The surface that this binder covered was largely helical, with a patch of leucine and isoleucine side chains bordered by acidic residues on one side and by lysine and arginine on another. It belonged to a Faecousia protein containing a sporulation initiation factor Spo0A C-terminal domain.

Target sequence: MITAESLFFAILGTTRAEITPSVLATEITAELLFDENLGFDDFRITKDVYPTVAKLLRRSSDSVSRSVERMTARLWRCGSPEQLRKITGQERLLPRPARETILYLAYYLRAERPISALRYGTDVPPNRDQRVMIASRSAPTET

The starting design was a helical minibinder of 74 residues: NEEEEKELAKELKAIREKYGLTAREALRILIRVVRKLVKSGEDDDDDEVYRRAAMIFRILSRFIEEEEAEEEQQ

Here is the predicted structure of the unmutated complex.
Amino acid sequence: MITAESLFFAILGTTRAEITPSVLATEITAELLFDENLGFDDFRITKDVYPTVAKLLRRSSDSVSRSVERMTARLWRCGSPEQLRKITGQERLLPRPARETILYLAYYLRAERPISALRYGTDVPPNRDQRVMIASRSAPTET
Amino acid sequence: NEEEEKELAKELKAIREKYGLTAREALRILIRVVRKLVKSGEDDDDDEVYRRAAMIFRILSRFIEEEEAEEEQQ
Repeated sequence: MITAESLFFAILGTTRAEITPSVLATEITAELLFDENLGFDDFRITKDVYPTVAKLLRRSSDSVSRSVERMTARLWRCGSPEQLRKITGQERLLPRPARETILYLAYYLRAERPISALRYGTDVPPNRDQRVMIASRSAPTET
Repeated sequence: NEEEEKELAKELKAIREKYGLTAREALRILIRVVRKLVKSGEDDDDDEVYRRAAMIFRILSRFIEEEEAEEEQQ
């Protein structure tokens, strides 16, 4: 099982400094998509994610938002194009806003493959299929 | 405070051992609990609860780093 932290390192090859808000945002978003079946179009990162990250880090939601925006912009500007293609499934890399970038990462985190149905944020993730796949990835001793 | 954090770290180690949880599994549980508390919209968000959750988060993060370092030695 891969972690959100490992995804950020794979893309940037950098230290963990300043990635924690984005790592948490990615983990929380993965739970929303796969454990709560939240649709891509219903996802509101400022409402559904940032308050929880803020509580865990003892920071304001605005501070979290700015950190995530900076980090996701950095992923597109400085990240490995090969890793970004692998994670997003895009052949032509088009920088996306923080919300959509986090969705791509969160989907890949749990599905361990890109969501090929996404076209620059126009499709809803196939949450039902991913939920089944996630359940089958339990610890070595099943149930 | 620092003494409180040390005591909580000891308790967290004991709880993890009792339930057979890795630090990473415990962190996922913490995140899920905090998210549900925030999402419920409880008017009585207890700052003390979130203060302790943040402390637990810091402790578990250190445990994860330690566990990953130990795994690399193999």

Structures and effects were all computed, with nothing measured in a laboratory. Each mutant carried one substitution and was compared with the working design, the best sequence up to that point.

The first mutant, I31F, changed an isoleucine in the binder's second helix that lay against the target's Leu24 and Ile28. It was a poorer predicted binder. The phenylalanine kept those neighbors and reached the target's Glu27, but the binder shifted and its Leu30 left the target's Leu56. The ring was probably too bulky for the original fit.

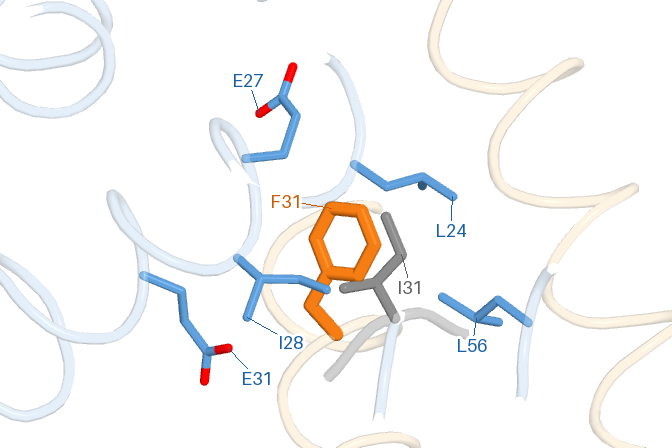
I31F with the target's Leu24, Glu27, Ile28, Glu31 and Leu56, showing the old side chain in gray, the new one in orange and target residues in blue. These views use one predicted model apiece and draw its polar contacts as dashes; the discussion ignores those that don't recur across predictions.

V34I enlarged a second-helix valine that rested on the target's Thr52 and Leu56. The mutant scored below the working design. Isoleucine held only Leu56, and the binder moved, separating its own Leu30 from that residue. Even one extra carbon seemed hard to accommodate here.

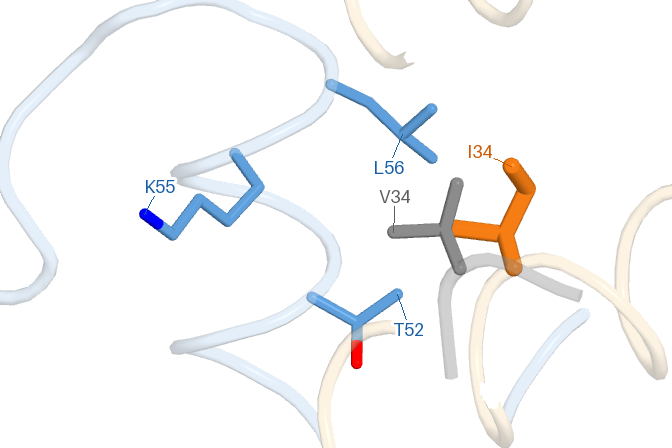
V34I beside the target's Thr52, Lys55 and Leu56.

In the third helix, I64Q replaced an isoleucine that had no consistent contact with the target. The substitution was computed to be favorable and entered the working design. The glutamine only grazed the target's Glu5, while the binder's Ile31 gained contact with the target's Leu56. A polar group may have suited the acidic neighborhood, although so light a touch did not fully explain the gain.

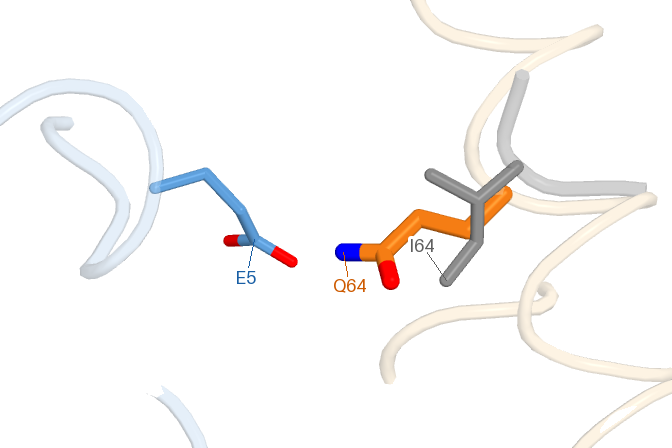
I64Q near the target's Glu5.

One turn away, S61K replaced a serine that also lacked a lasting partner on the target. This mutant was expected to be a stronger binder and became the working design, with both Gln64 and Lys61. The lysine formed a salt bridge with the target's Glu5, and the binder's Arg24 gained one with the target's Glu27. Lysine apparently supplied the reach and positive charge that serine lacked.

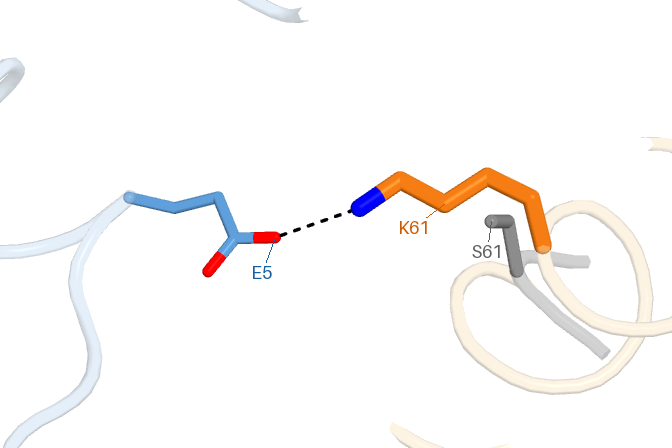
S61K with the target's Glu5.

Y19N altered a tyrosine in the first helix that made no regular contact with the target. The mutant scored about level with the working design and was not kept. Asparagine found no partner either, as would be expected away from the interface.

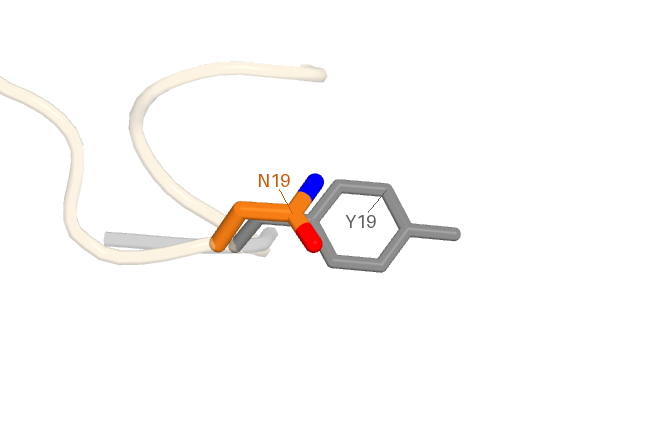
Y19N, with no target residue close enough to draw.

R51N shortened a third-helix arginine that lay against the target's Arg58. Predicted binding was essentially unchanged, and the arginine stayed. Asparagine only brushed Arg58, suggesting that the original contact between like-charged side chains was worth little.

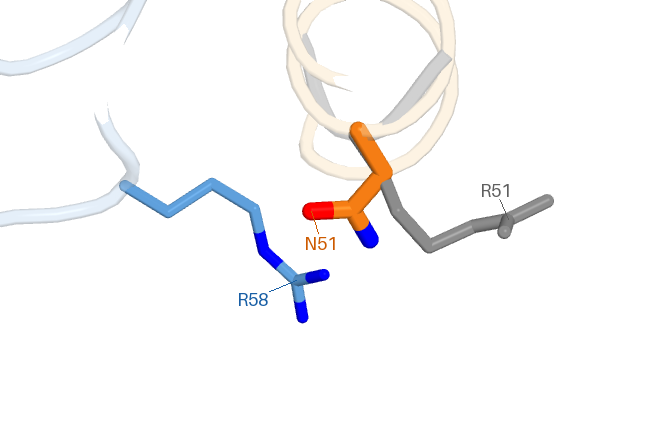
R51N next to the target's Arg58.

R35P replaced a second-helix arginine that touched the target's Leu32 and Thr52 and formed a salt bridge with its Glu36. The result was a large predicted loss, and the binder could no longer be placed with confidence. Proline lacks the backbone amide hydrogen needed for helical hydrogen bonding, so it probably distorted a helix central to the interface.

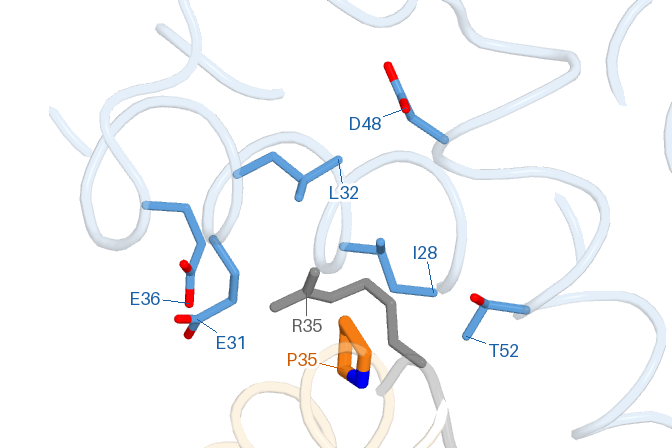
R35P with the target's Ile28, Glu31, Leu32, Glu36, Asp48 and Thr52.

A54L enlarged a third-helix alanine that sat against the target's Arg58. The mutant scored far below the working design. Leucine reached the target's Leu56 and Leu57, but the binder shifted, and its Arg24 and Arg28 lost salt bridges with the target's Glu5 and Glu31, respectively. The larger side chain likely acted as a wedge, making hydrophobic contact at the expense of the surrounding fit.

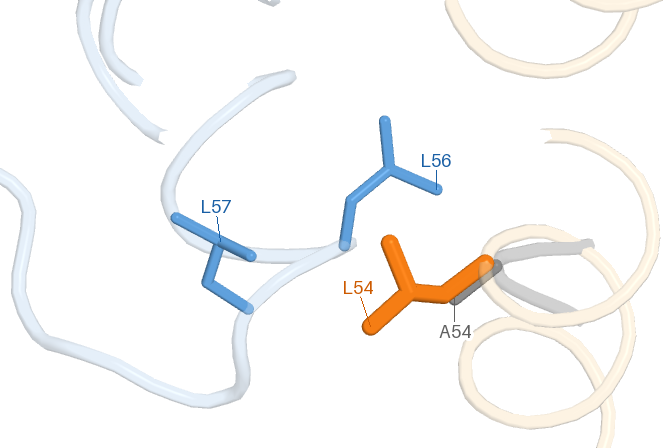
A54L with the target's Leu56 and Leu57, the old binder laid onto the new pose.

D47M removed the charge from a third-helix aspartate that formed a salt bridge with the target's Arg58. The substitution was computed to be neutral and was set aside. Methionine made no sustained contact with the target, so the bridge appeared dispensable, perhaps because water competes well for charges at the rim of an interface.

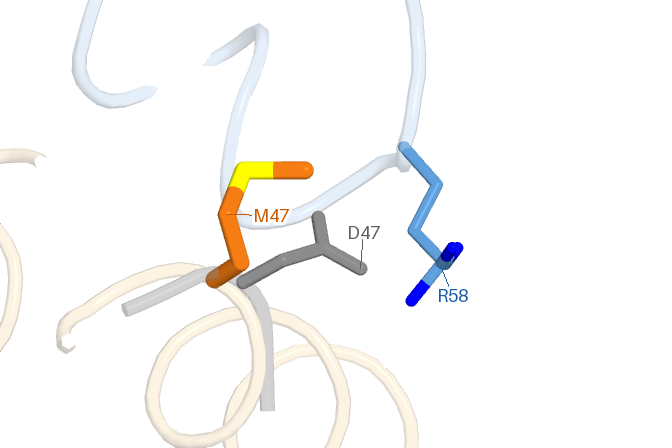
D47M near the target's Arg58.

F57L changed a third-helix phenylalanine that nestled among the target's Leu24, Leu56 and Leu57. This mutant was expected to be a much weaker binder. The new leucine reached only Leu56; the binder's Ile31 lost its contact with that residue, and its Arg24 parted from the target's Glu5. Hydrophobicity alone seemed insufficient, with the broad ring needed to span the patch.

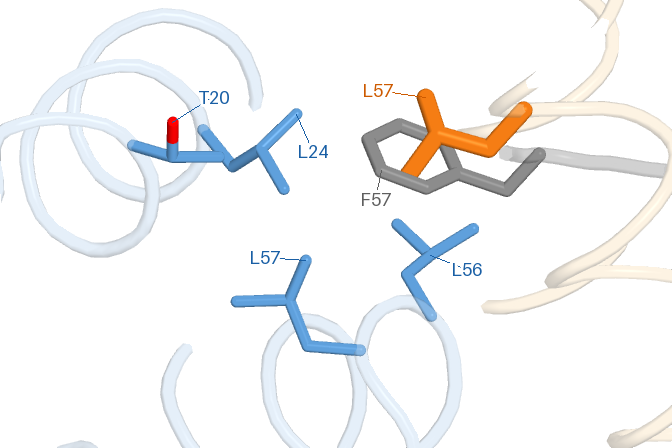
F57L among the target's Thr20, Leu24, Leu56 and Leu57.

L8M exchanged a first-helix leucine that did not engage the target. The prediction showed no appreciable change, and leucine was retained. Methionine likewise stayed clear of the interface and presumably served about as well within the binder.

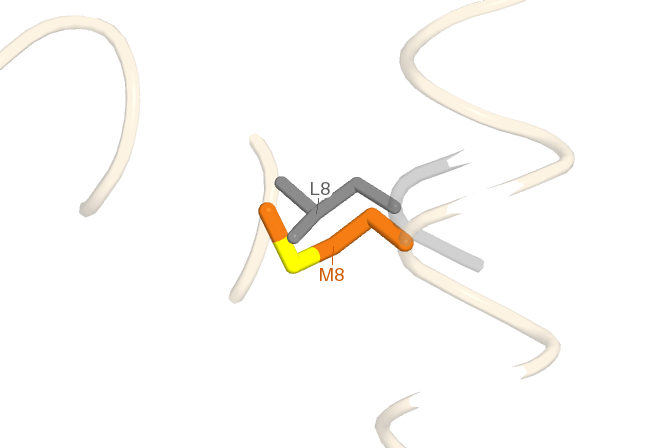
L8M, with no target residue within drawing distance.

L30D put an acidic residue in place of a second-helix leucine that leaned on the target's Leu56. It was computed to be strongly unfavorable, and no reliable arrangement of the complex emerged. The likely cause was twofold: a hydrophobic contact was removed, and a carboxylate would have had to shed water to lie against a nonpolar side chain.

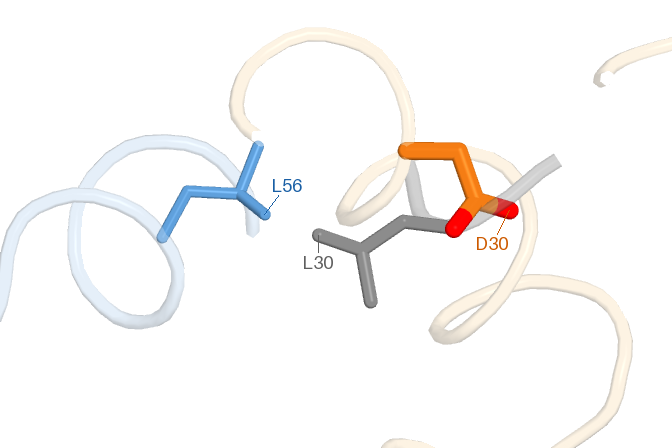
L30D beside the target's Leu56.

D47E lengthened the aspartate paired with the target's Arg58 by one methylene group. The mutant scored on a par with the working design and was not adopted. Glutamate preserved the salt bridge, but its extra reach offered no evident advantage.

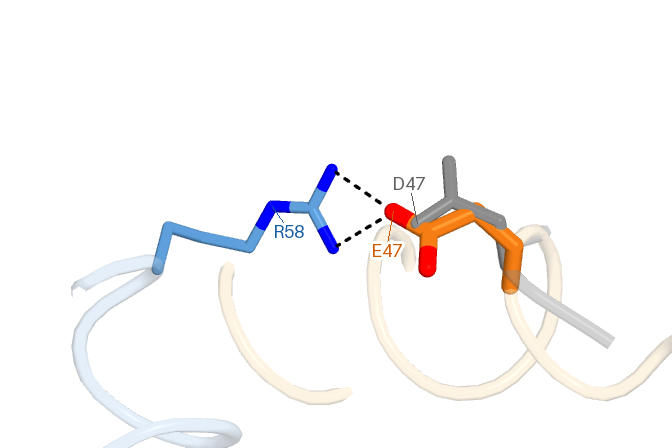
D47E with the target's Arg58.

R51M substituted an uncharged, flexible chain for the arginine resting on the target's Arg58. It was neither a better nor a poorer predicted binder, and was passed over. Like asparagine, methionine scarcely met Arg58, again implying that this contact mattered little.

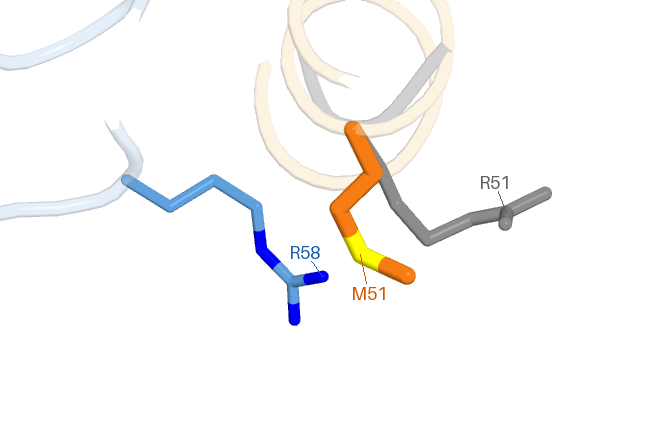
R51M alongside the target's Arg58.

D47A cut the aspartate that bridged to the target's Arg58 back to a methyl group. The computed effect was negligible, so the working design stood. Alanine had no stable target contact, and the binder's Arg28 also lost its bridge to the target's Asp35. Neither pairing appeared essential.

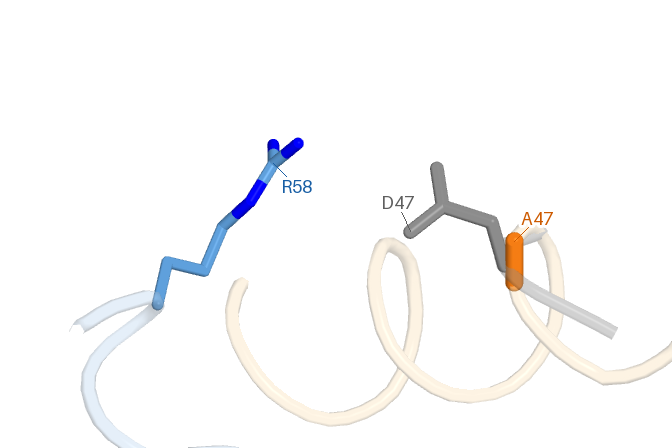
D47A near the target's Arg58.

R51E reversed the charge of the arginine lying against the target's Arg58. Predicted binding again stayed about the same, and the substitution was not carried forward. Glutamate made only glancing contact and formed no salt bridge. Opposite charges evidently needed suitable geometry as well as proximity.

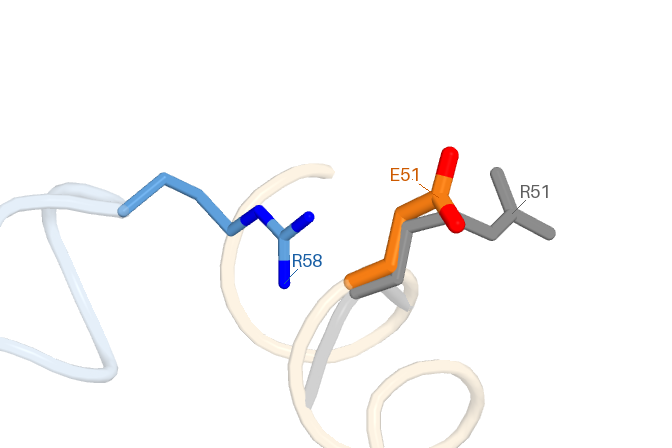
R51E next to the target's Arg58.

R35I placed a branched hydrophobic residue where arginine had touched the target's Leu32 and Thr52 and paired with its Glu36. The mutant scored much like the working design, which was retained. Isoleucine settled against the target's Ile28 and Leu32, while the binder's Lys36 took over the bridge to Glu36. These contacts may have offset those lost, and the result suggested that proline's large predicted loss came from the backbone more than from the missing charge.

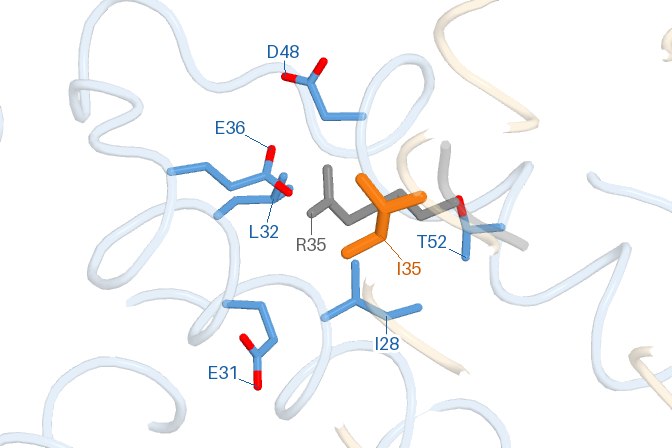
R35I with the target's Ile28, Glu31, Leu32, Glu36, Asp48 and Thr52.

A54I introduced a beta-branched side chain at the alanine that touched the target's Arg58. It was a far poorer predicted binder. Isoleucine contacted the target's Lys55 and Leu56, but the binder's Leu30 came away from Leu56 and its Phe57 from the target's Leu57. As with leucine at this position, added bulk seemed to disrupt better contacts nearby.

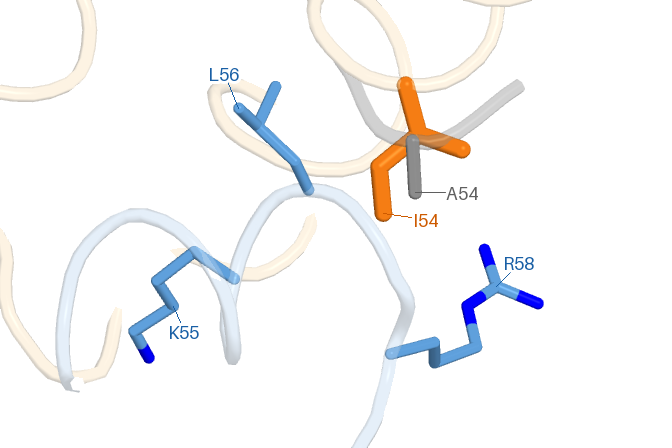
A54I beside the target's Lys55, Leu56 and Arg58.

The best design overall therefore carried I64Q and S61K. It scored far above the starting design, and its interface was predicted with confidence.

Final sequence: NEEEEKELAKELKAIREKYGLTAREALRILIRVVRKLVKSGEDDDDDEVYRRAAMIFRILKRFQEEEEAEEEQQ

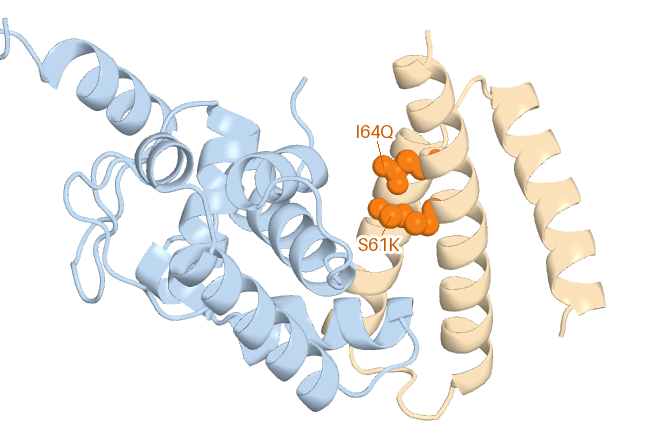
The whole final complex, with the target in pale blue, the binder in pale orange and the side chains that differ from the start as orange spheres.

For this target, the predictions favored a closely fitted hydrophobic center over its Leu24, Ile28, Leu56 and Leu57. The binder supplied this with an aromatic ring at Phe57, a nonpolar side chain at Leu30, and aliphatic residues at Ile31 and Val34 that were better left unenlarged, while Ala54 needed to stay small. Near the target's Glu5, the predictions favored a long, positive Lys61 and a polar Gln64. The binder's Arg24, Arg28 and Arg32 also paired with the target's acidic border, although they were never substituted.

The binder's position 35 accepted arginine or isoleucine, and its positions 47 and 51, facing the target's Arg58, tolerated every replacement tried, as did the noncontacting positions 8 and 19. The changes to avoid, according to the predictions, were extra bulk at 31, 34 and especially 54, loss of the ring at 57, an acidic residue at 30 and proline within the contacting helix at 35.